Biochemist: The target is a bacterial DUF4240 domain-containing protein: MNTVKSTSEILAFKILNRNVNNVWINWAIEMLMAGFDSENLLYLAGENEQTNQFELQKIADRALNELKLDYSDREIVIENYICYLLDEAILEKRSYESVLKNLKDLCIELDYESSLYDFYSLYYAQDDLKYSTHQWYWENANRENINQIIKDYFYKRKASCT

The starting minibinder is: QIEAVIRLARRLYRRRKSKFSGRPSDALKKVARRLAKRLLKLLEEAEDPDDQEKLADALALAAAIINQ

This is the structural model for those sequences.
């Protein structure tokens, strides 16, 4: 099934047991605009994130089932999410700082997963360099080059996506 | 993006009297309200008269759903 790009984010939210929020609601609208037709997509698109989480989770699960979206392989879902986030920065839909923060948070959420640890290190190198000329997280990173180092790392990591 | 929003408005309008599980008119009206806000923003930004006409027509369809 050819779906919208933000589905990679939604499936990750599902397997990570995150709350149903405006990311899900916006995804539902994107799916409807792309021509997908699901009763529970319509319900979800009409909700807001202040609705009871039990009800939102129920609607979201039903929508995933109606669309027959597969999230059974956790490693693939997480990899697709990483690649989606990298593209959001590279395509300038979100700032590198914002996406790096998301990837650092994901690293922590996955108990400092080694495959994500470079994002954690780059985040704190960048963060420390806002307030000091010194940082301990990334070799040779300084105020003048940290943004380019992050950008280069994103492009390199994206090359492993396919 | 303009075409996708217009197509959704037309599809919701065609479905305005169909049955949904639970409370079908509430969900349809809620989505139509969100769509109307997006259509209004696009209409304010549109410079092409053809786009303006299509967006205004789609907005009228969303309004019809909201007011039924």

Structural biologist: All the structures and binding effects here are predictions from computer-modelled interfaces, not measurements.

Biochemist: What is the predicted net effect of P24T on binding?

Structural biologist: A net gain. Proline 24, in the binder's second helix, has no steady contact with the target, whereas threonine hydrogen-bonds to the target's Y43. That added bond plausibly explains the gain, and P24T is carried forward.

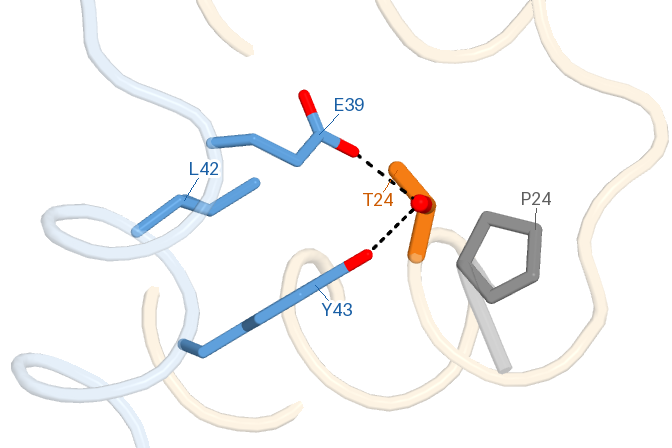
P24T near target E39, L42 and Y43, with the old side chain gray, the new one orange and target residues blue. Each close-up shows one of several predicted models, with close polar atoms joined by dashes; a bond that most other predictions lack is treated as absent in the text.

Biochemist: Where does R11A stand relative to the best design so far?

Structural biologist: Far behind in predicted binding. From the first helix, R11 hydrogen-bonds to the backbone of target L32 and F36 and lies against G35. Alanine has neither the reach nor the side-chain donors for this, which may be why no reliable bound arrangement emerges. R11 stays.

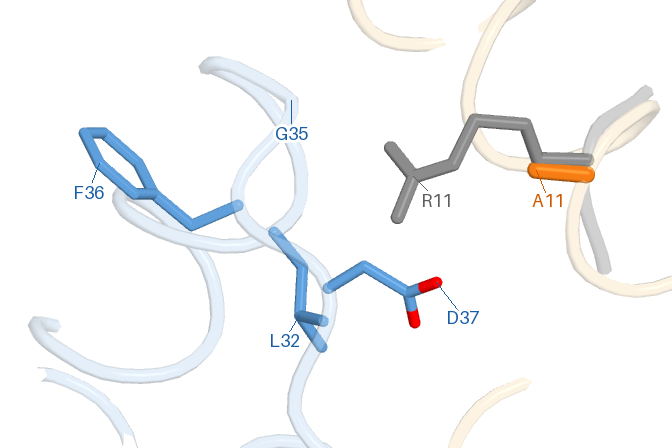
R11A with target L32, G35, F36 and D37.

Biochemist: Does I65V impair binding?

Structural biologist: No, predicted binding is left intact. Position 65 is in the third helix, and neither side chain makes lasting contact with the target. With nothing gained, isoleucine stays.

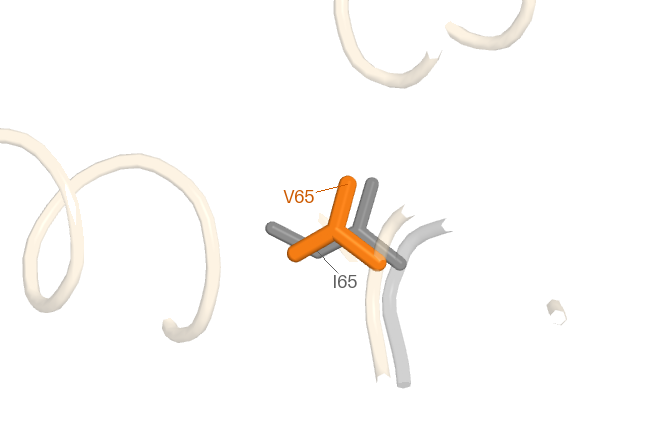
I65V, with no target residue close enough to draw.

Biochemist: Is V5A/R23H likely to reinforce the interaction?

Structural biologist: No, the prediction leaves it about as it is. In the first helix, valine and alanine at 5 both just graze target M33. In the second, histidine 23 packs against target Y43 as arginine does, without arginine's like-charge encounter with target R62. The pair brings no net benefit and is not kept.

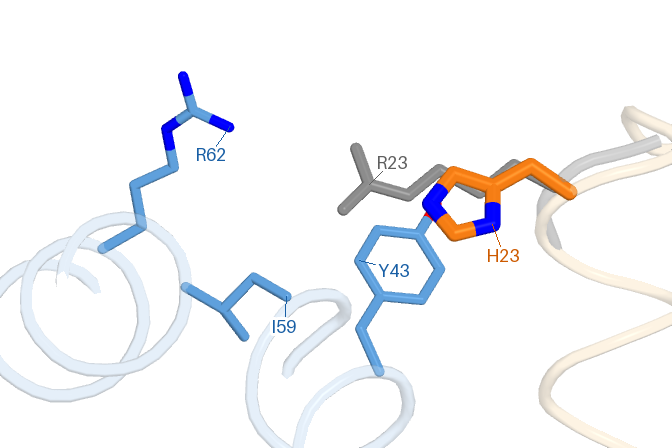
R23H with target Y43, I59 and R62.

Biochemist: Does R15H weaken or strengthen the association?

Structural biologist: It is predicted to weaken it greatly, leaving no trustworthy docking arrangement. R15, in the first helix, forms a salt bridge with target D37. Histidine is shorter and mostly uncharged at neutral pH, so it probably cannot replace that pairing. R15 stays.

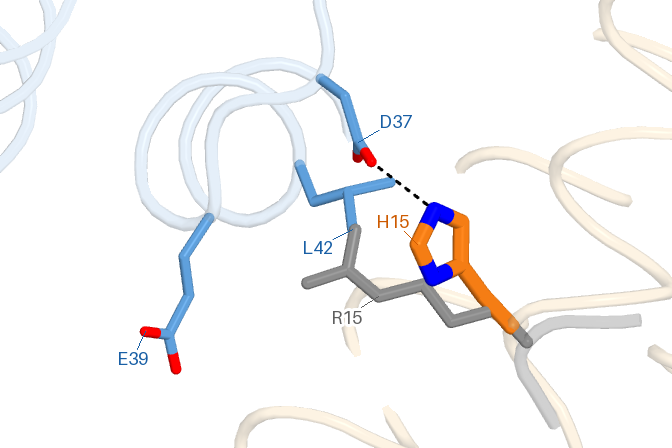
R15H with target D37, E39 and L42.

Biochemist: What net effect is expected from R34H?

Structural biologist: A loss in binding. R34, in the second helix, hydrogen-bonds to the backbone of target A45 and E47. Histidine instead rests against target I29, apparently too little compensation for those bonds, so it is dropped.

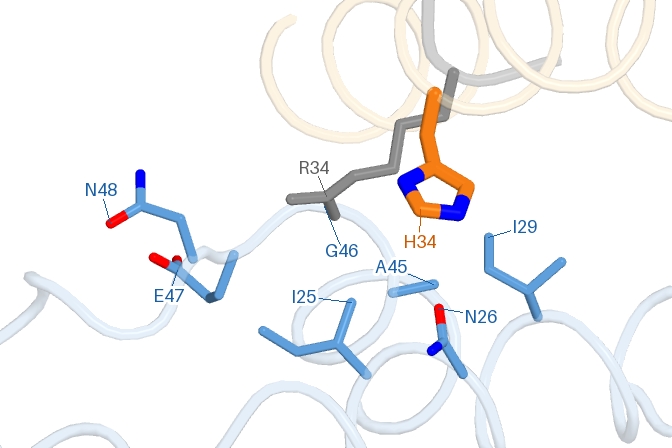
R34H with nearby target residues, including I29, A45 and E47.

Biochemist: How does R34P compare with the best design so far?

Structural biologist: It falls behind in the prediction. Proline packs against target I29 and M33, but cannot donate hydrogen bonds and tends to distort helices. The binder also shifts. Its R11 leaves target L32, G35 and F36 for a salt bridge with D37, while its R23 pairs with target E47 and its K30 bonds to that residue's backbone. These new contacts do not seem to repay the losses, and proline is not kept.

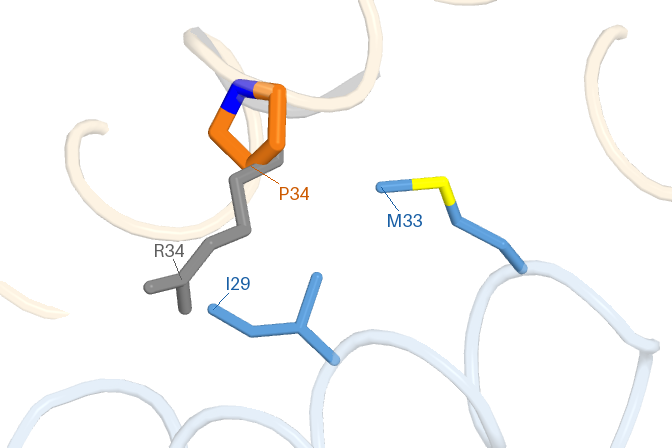
R34P with target I29 and M33, the old binder laid onto the new pose.

Biochemist: Is binding impaired by R11V?

Structural biologist: Yes, severely in the prediction, with no dependable bound structure. Valine is bulkier than alanine but still short and nonpolar, so it cannot reproduce arginine's bonds to the target's L32 and F36 backbone. Arginine remains.

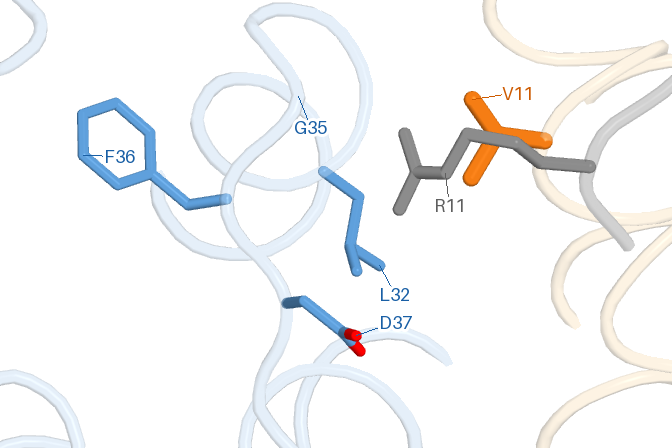
R11V with target L32, G35, F36 and D37.

Biochemist: Would R23E/A27V be expected to reinforce the interaction?

Structural biologist: No, it is likely undermined. Glutamate 23 removes the like charge near target R62 but loses the packing on Y43. Valine 27, a turn along the helix, touches target L42 and Y43 as alanine does. Elsewhere, binder R15 and R34 gain packing on target L42 and I25 respectively, but T24 loses its bond to Y43, and R11 its contact with G35. A looser hold on Y43 may be the cause, though neither substitution can be singled out. Both are dropped.

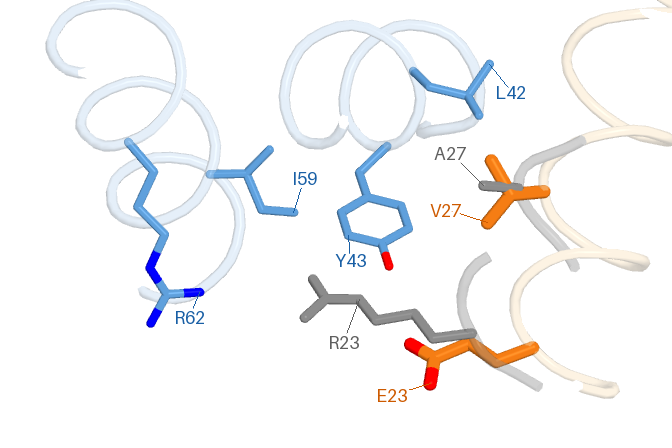
R23E/A27V with target L42, Y43, I59 and R62.

Biochemist: Does R34K weaken or strengthen the association?

Structural biologist: It strengthens it in the prediction. Lysine preserves the hydrogen bonds to the target's A45 and E47 backbone and adds packing against G46. Together with the histidine and proline results, this suggests that the site suits a long, flexible, positively charged donor, with the slimmer lysine fitting more closely. R34K joins P24T.

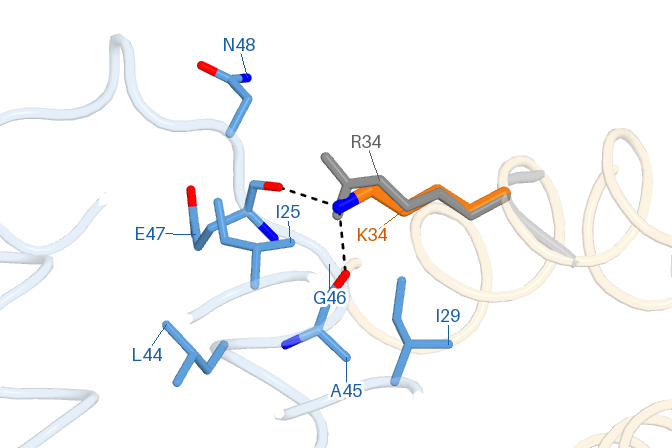
R34K with nearby target residues, including A45, G46 and E47.

Biochemist: What is the net effect of R23N?

Structural biologist: A predicted loss in binding. Asparagine still touches target Y43 and removes the like charge near R62, so the contacts alone don't explain it. Perhaps a small amide covers the tyrosine ring less well than arginine or histidine. R23 stays.

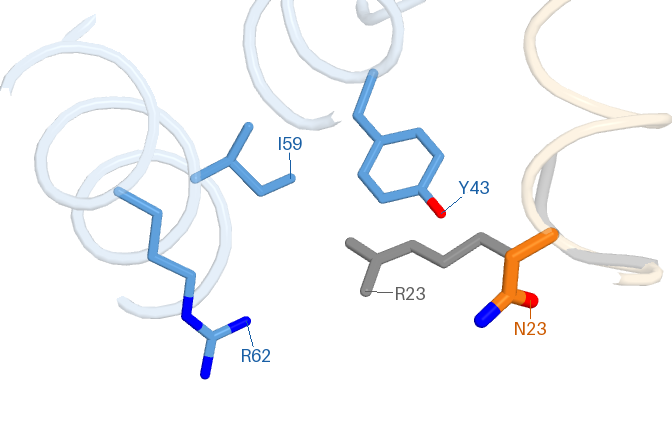
R23N with target Y43, I59 and R62.

Biochemist: Where does R23L/A27E stand against the best design so far?

Structural biologist: Far behind in modelled binding. Leucine 23 packs against target L42 and Y43, while glutamate 27 keeps only Y43. Binder R38 gains contact with target I29, but T24 loses its bond to Y43, and L28 its packing on L42. A carboxylate may sit poorly on this hydrophobic patch, although the two effects cannot be separated. Neither substitution is kept.

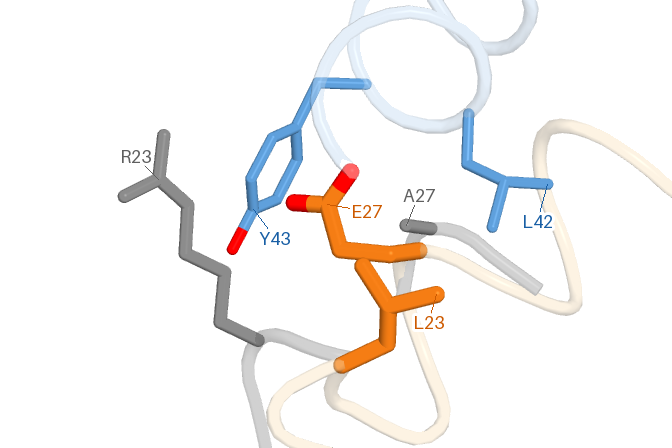
R23L/A27E with target L42 and Y43, the old binder laid onto the new pose.

Biochemist: Does Q1A impair binding?

Structural biologist: No, binding is expected to remain intact. Neither glutamine nor alanine at the binder's N-terminus holds a steady contact with the target. Glutamine stays.

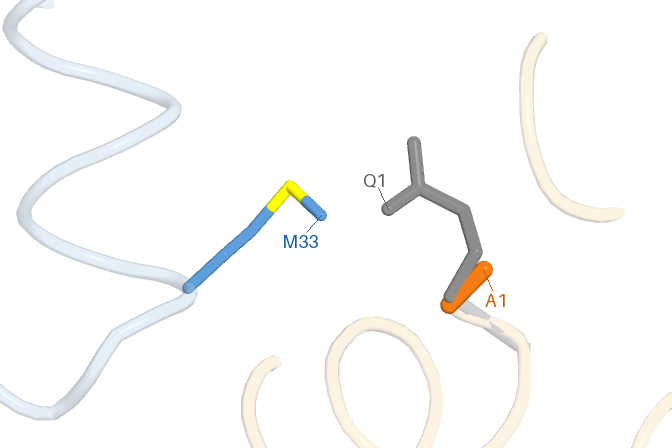
Q1A with target M33.

Biochemist: Is the interaction likely to be reinforced by A4G/V5A?

Structural biologist: Yes, it is predicted to be reinforced. Both first-helix residues go from packing against target M33 to merely brushing it, while binder K34 gains contact with target I29. Less bulk might let the binder settle differently, but the contacts give no clear explanation. V5A's earlier pairing with R23H was neutral, and neither substitution is tested alone, so the credit belongs to the pair. Both are carried forward.

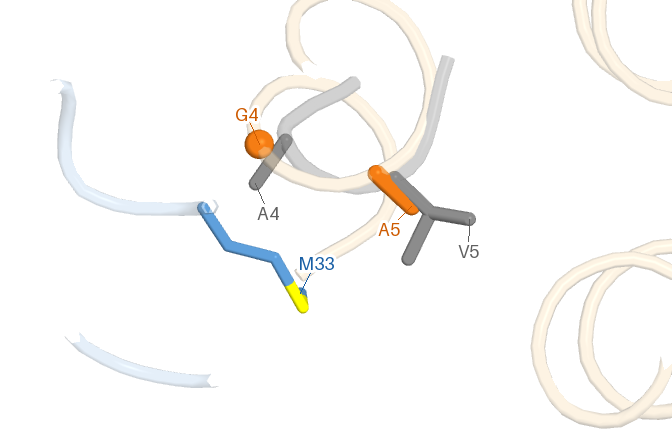
A4G/V5A with target M33.

Biochemist: Does I2V strengthen or weaken the association?

Structural biologist: Neither, by the prediction. Position 2 lies in the N-terminal loop, with no persistent target contact before or after. Isoleucine stays.

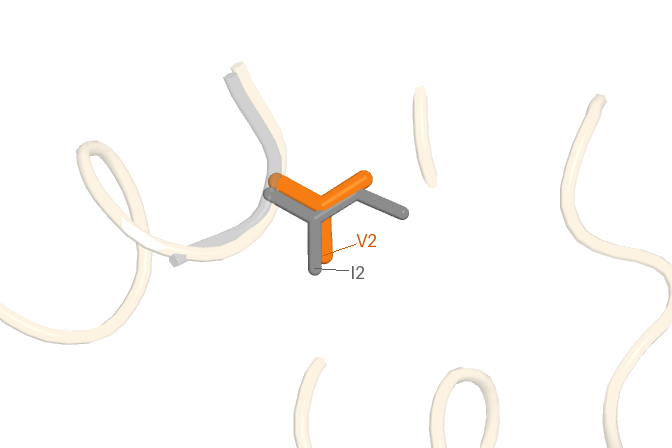
I2V, with no target residue near enough to draw.

Biochemist: What net effect does Q1M/R11Y have?

Structural biologist: Essentially none on predicted binding. Methionine 1 only skims target M33, as glutamine does in the best design so far. Tyrosine 11 gives up arginine's contacts with target L32, G35 and F36, but packs against D37 and hydrogen-bonds to it. Unlike alanine or valine, it offers reach and a polar tip, which may compensate. The pair is not adopted.

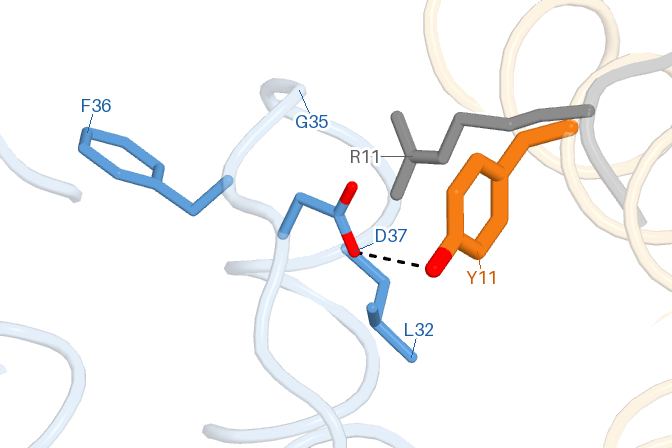
R11Y with target L32, G35, F36 and D37.

Biochemist: Which design is best overall?

Structural biologist: A4G/V5A/P24T/R34K, which has a confidently modelled interface and is predicted to bind far better than the start: QIEGAIRLARRLYRRRKSKFSGRTSDALKKVARKLAKRLLKLLEEAEDPDDQEKLADALALAAAIINQ

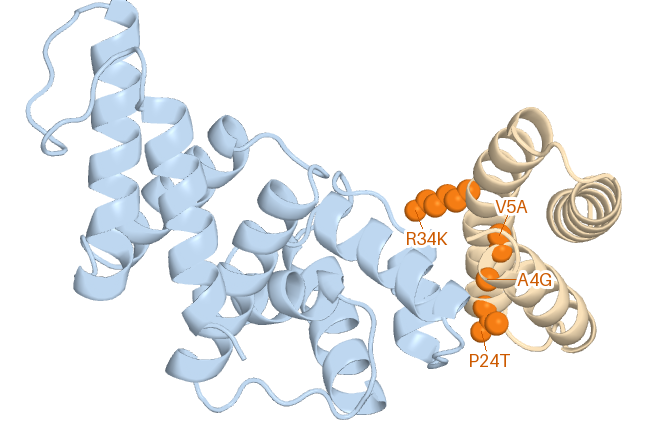
The final complex, with the target pale blue, the binder pale orange and side chains that differ from the start as orange spheres.

Biochemist: What does this target want from a binder?

Structural biologist: The predictions favor a hydrophobic contact surface flanked by hydrogen bonds. Binder L8 covers target L32 and M33, while A27, L28 and V31 gather around target L42. The binder's K30 lies against target G46, and its R38 against I29. Target Y43 is well served by threonine's hydroxyl at 24 and arginine, or perhaps histidine, at 23.

Long donors are favored at 11 and 34: arginine for the target's L32 and F36 backbone, and lysine for that of A45 and E47. Tyrosine at 11 appears tolerated. Arginine is also preferred to histidine at 15, although its salt bridge with target D37 is not among the final model's steady contacts. Small residues at 4 and 5 are favored together, while the substitutions at 1, 2 and 65 show little effect.

The predictions argue against short nonpolar residues at 11, histidine or proline at 34, asparagine at 23, and paired changes at 23 and 27 that bring in a glutamate and cost T24 its bond to target Y43.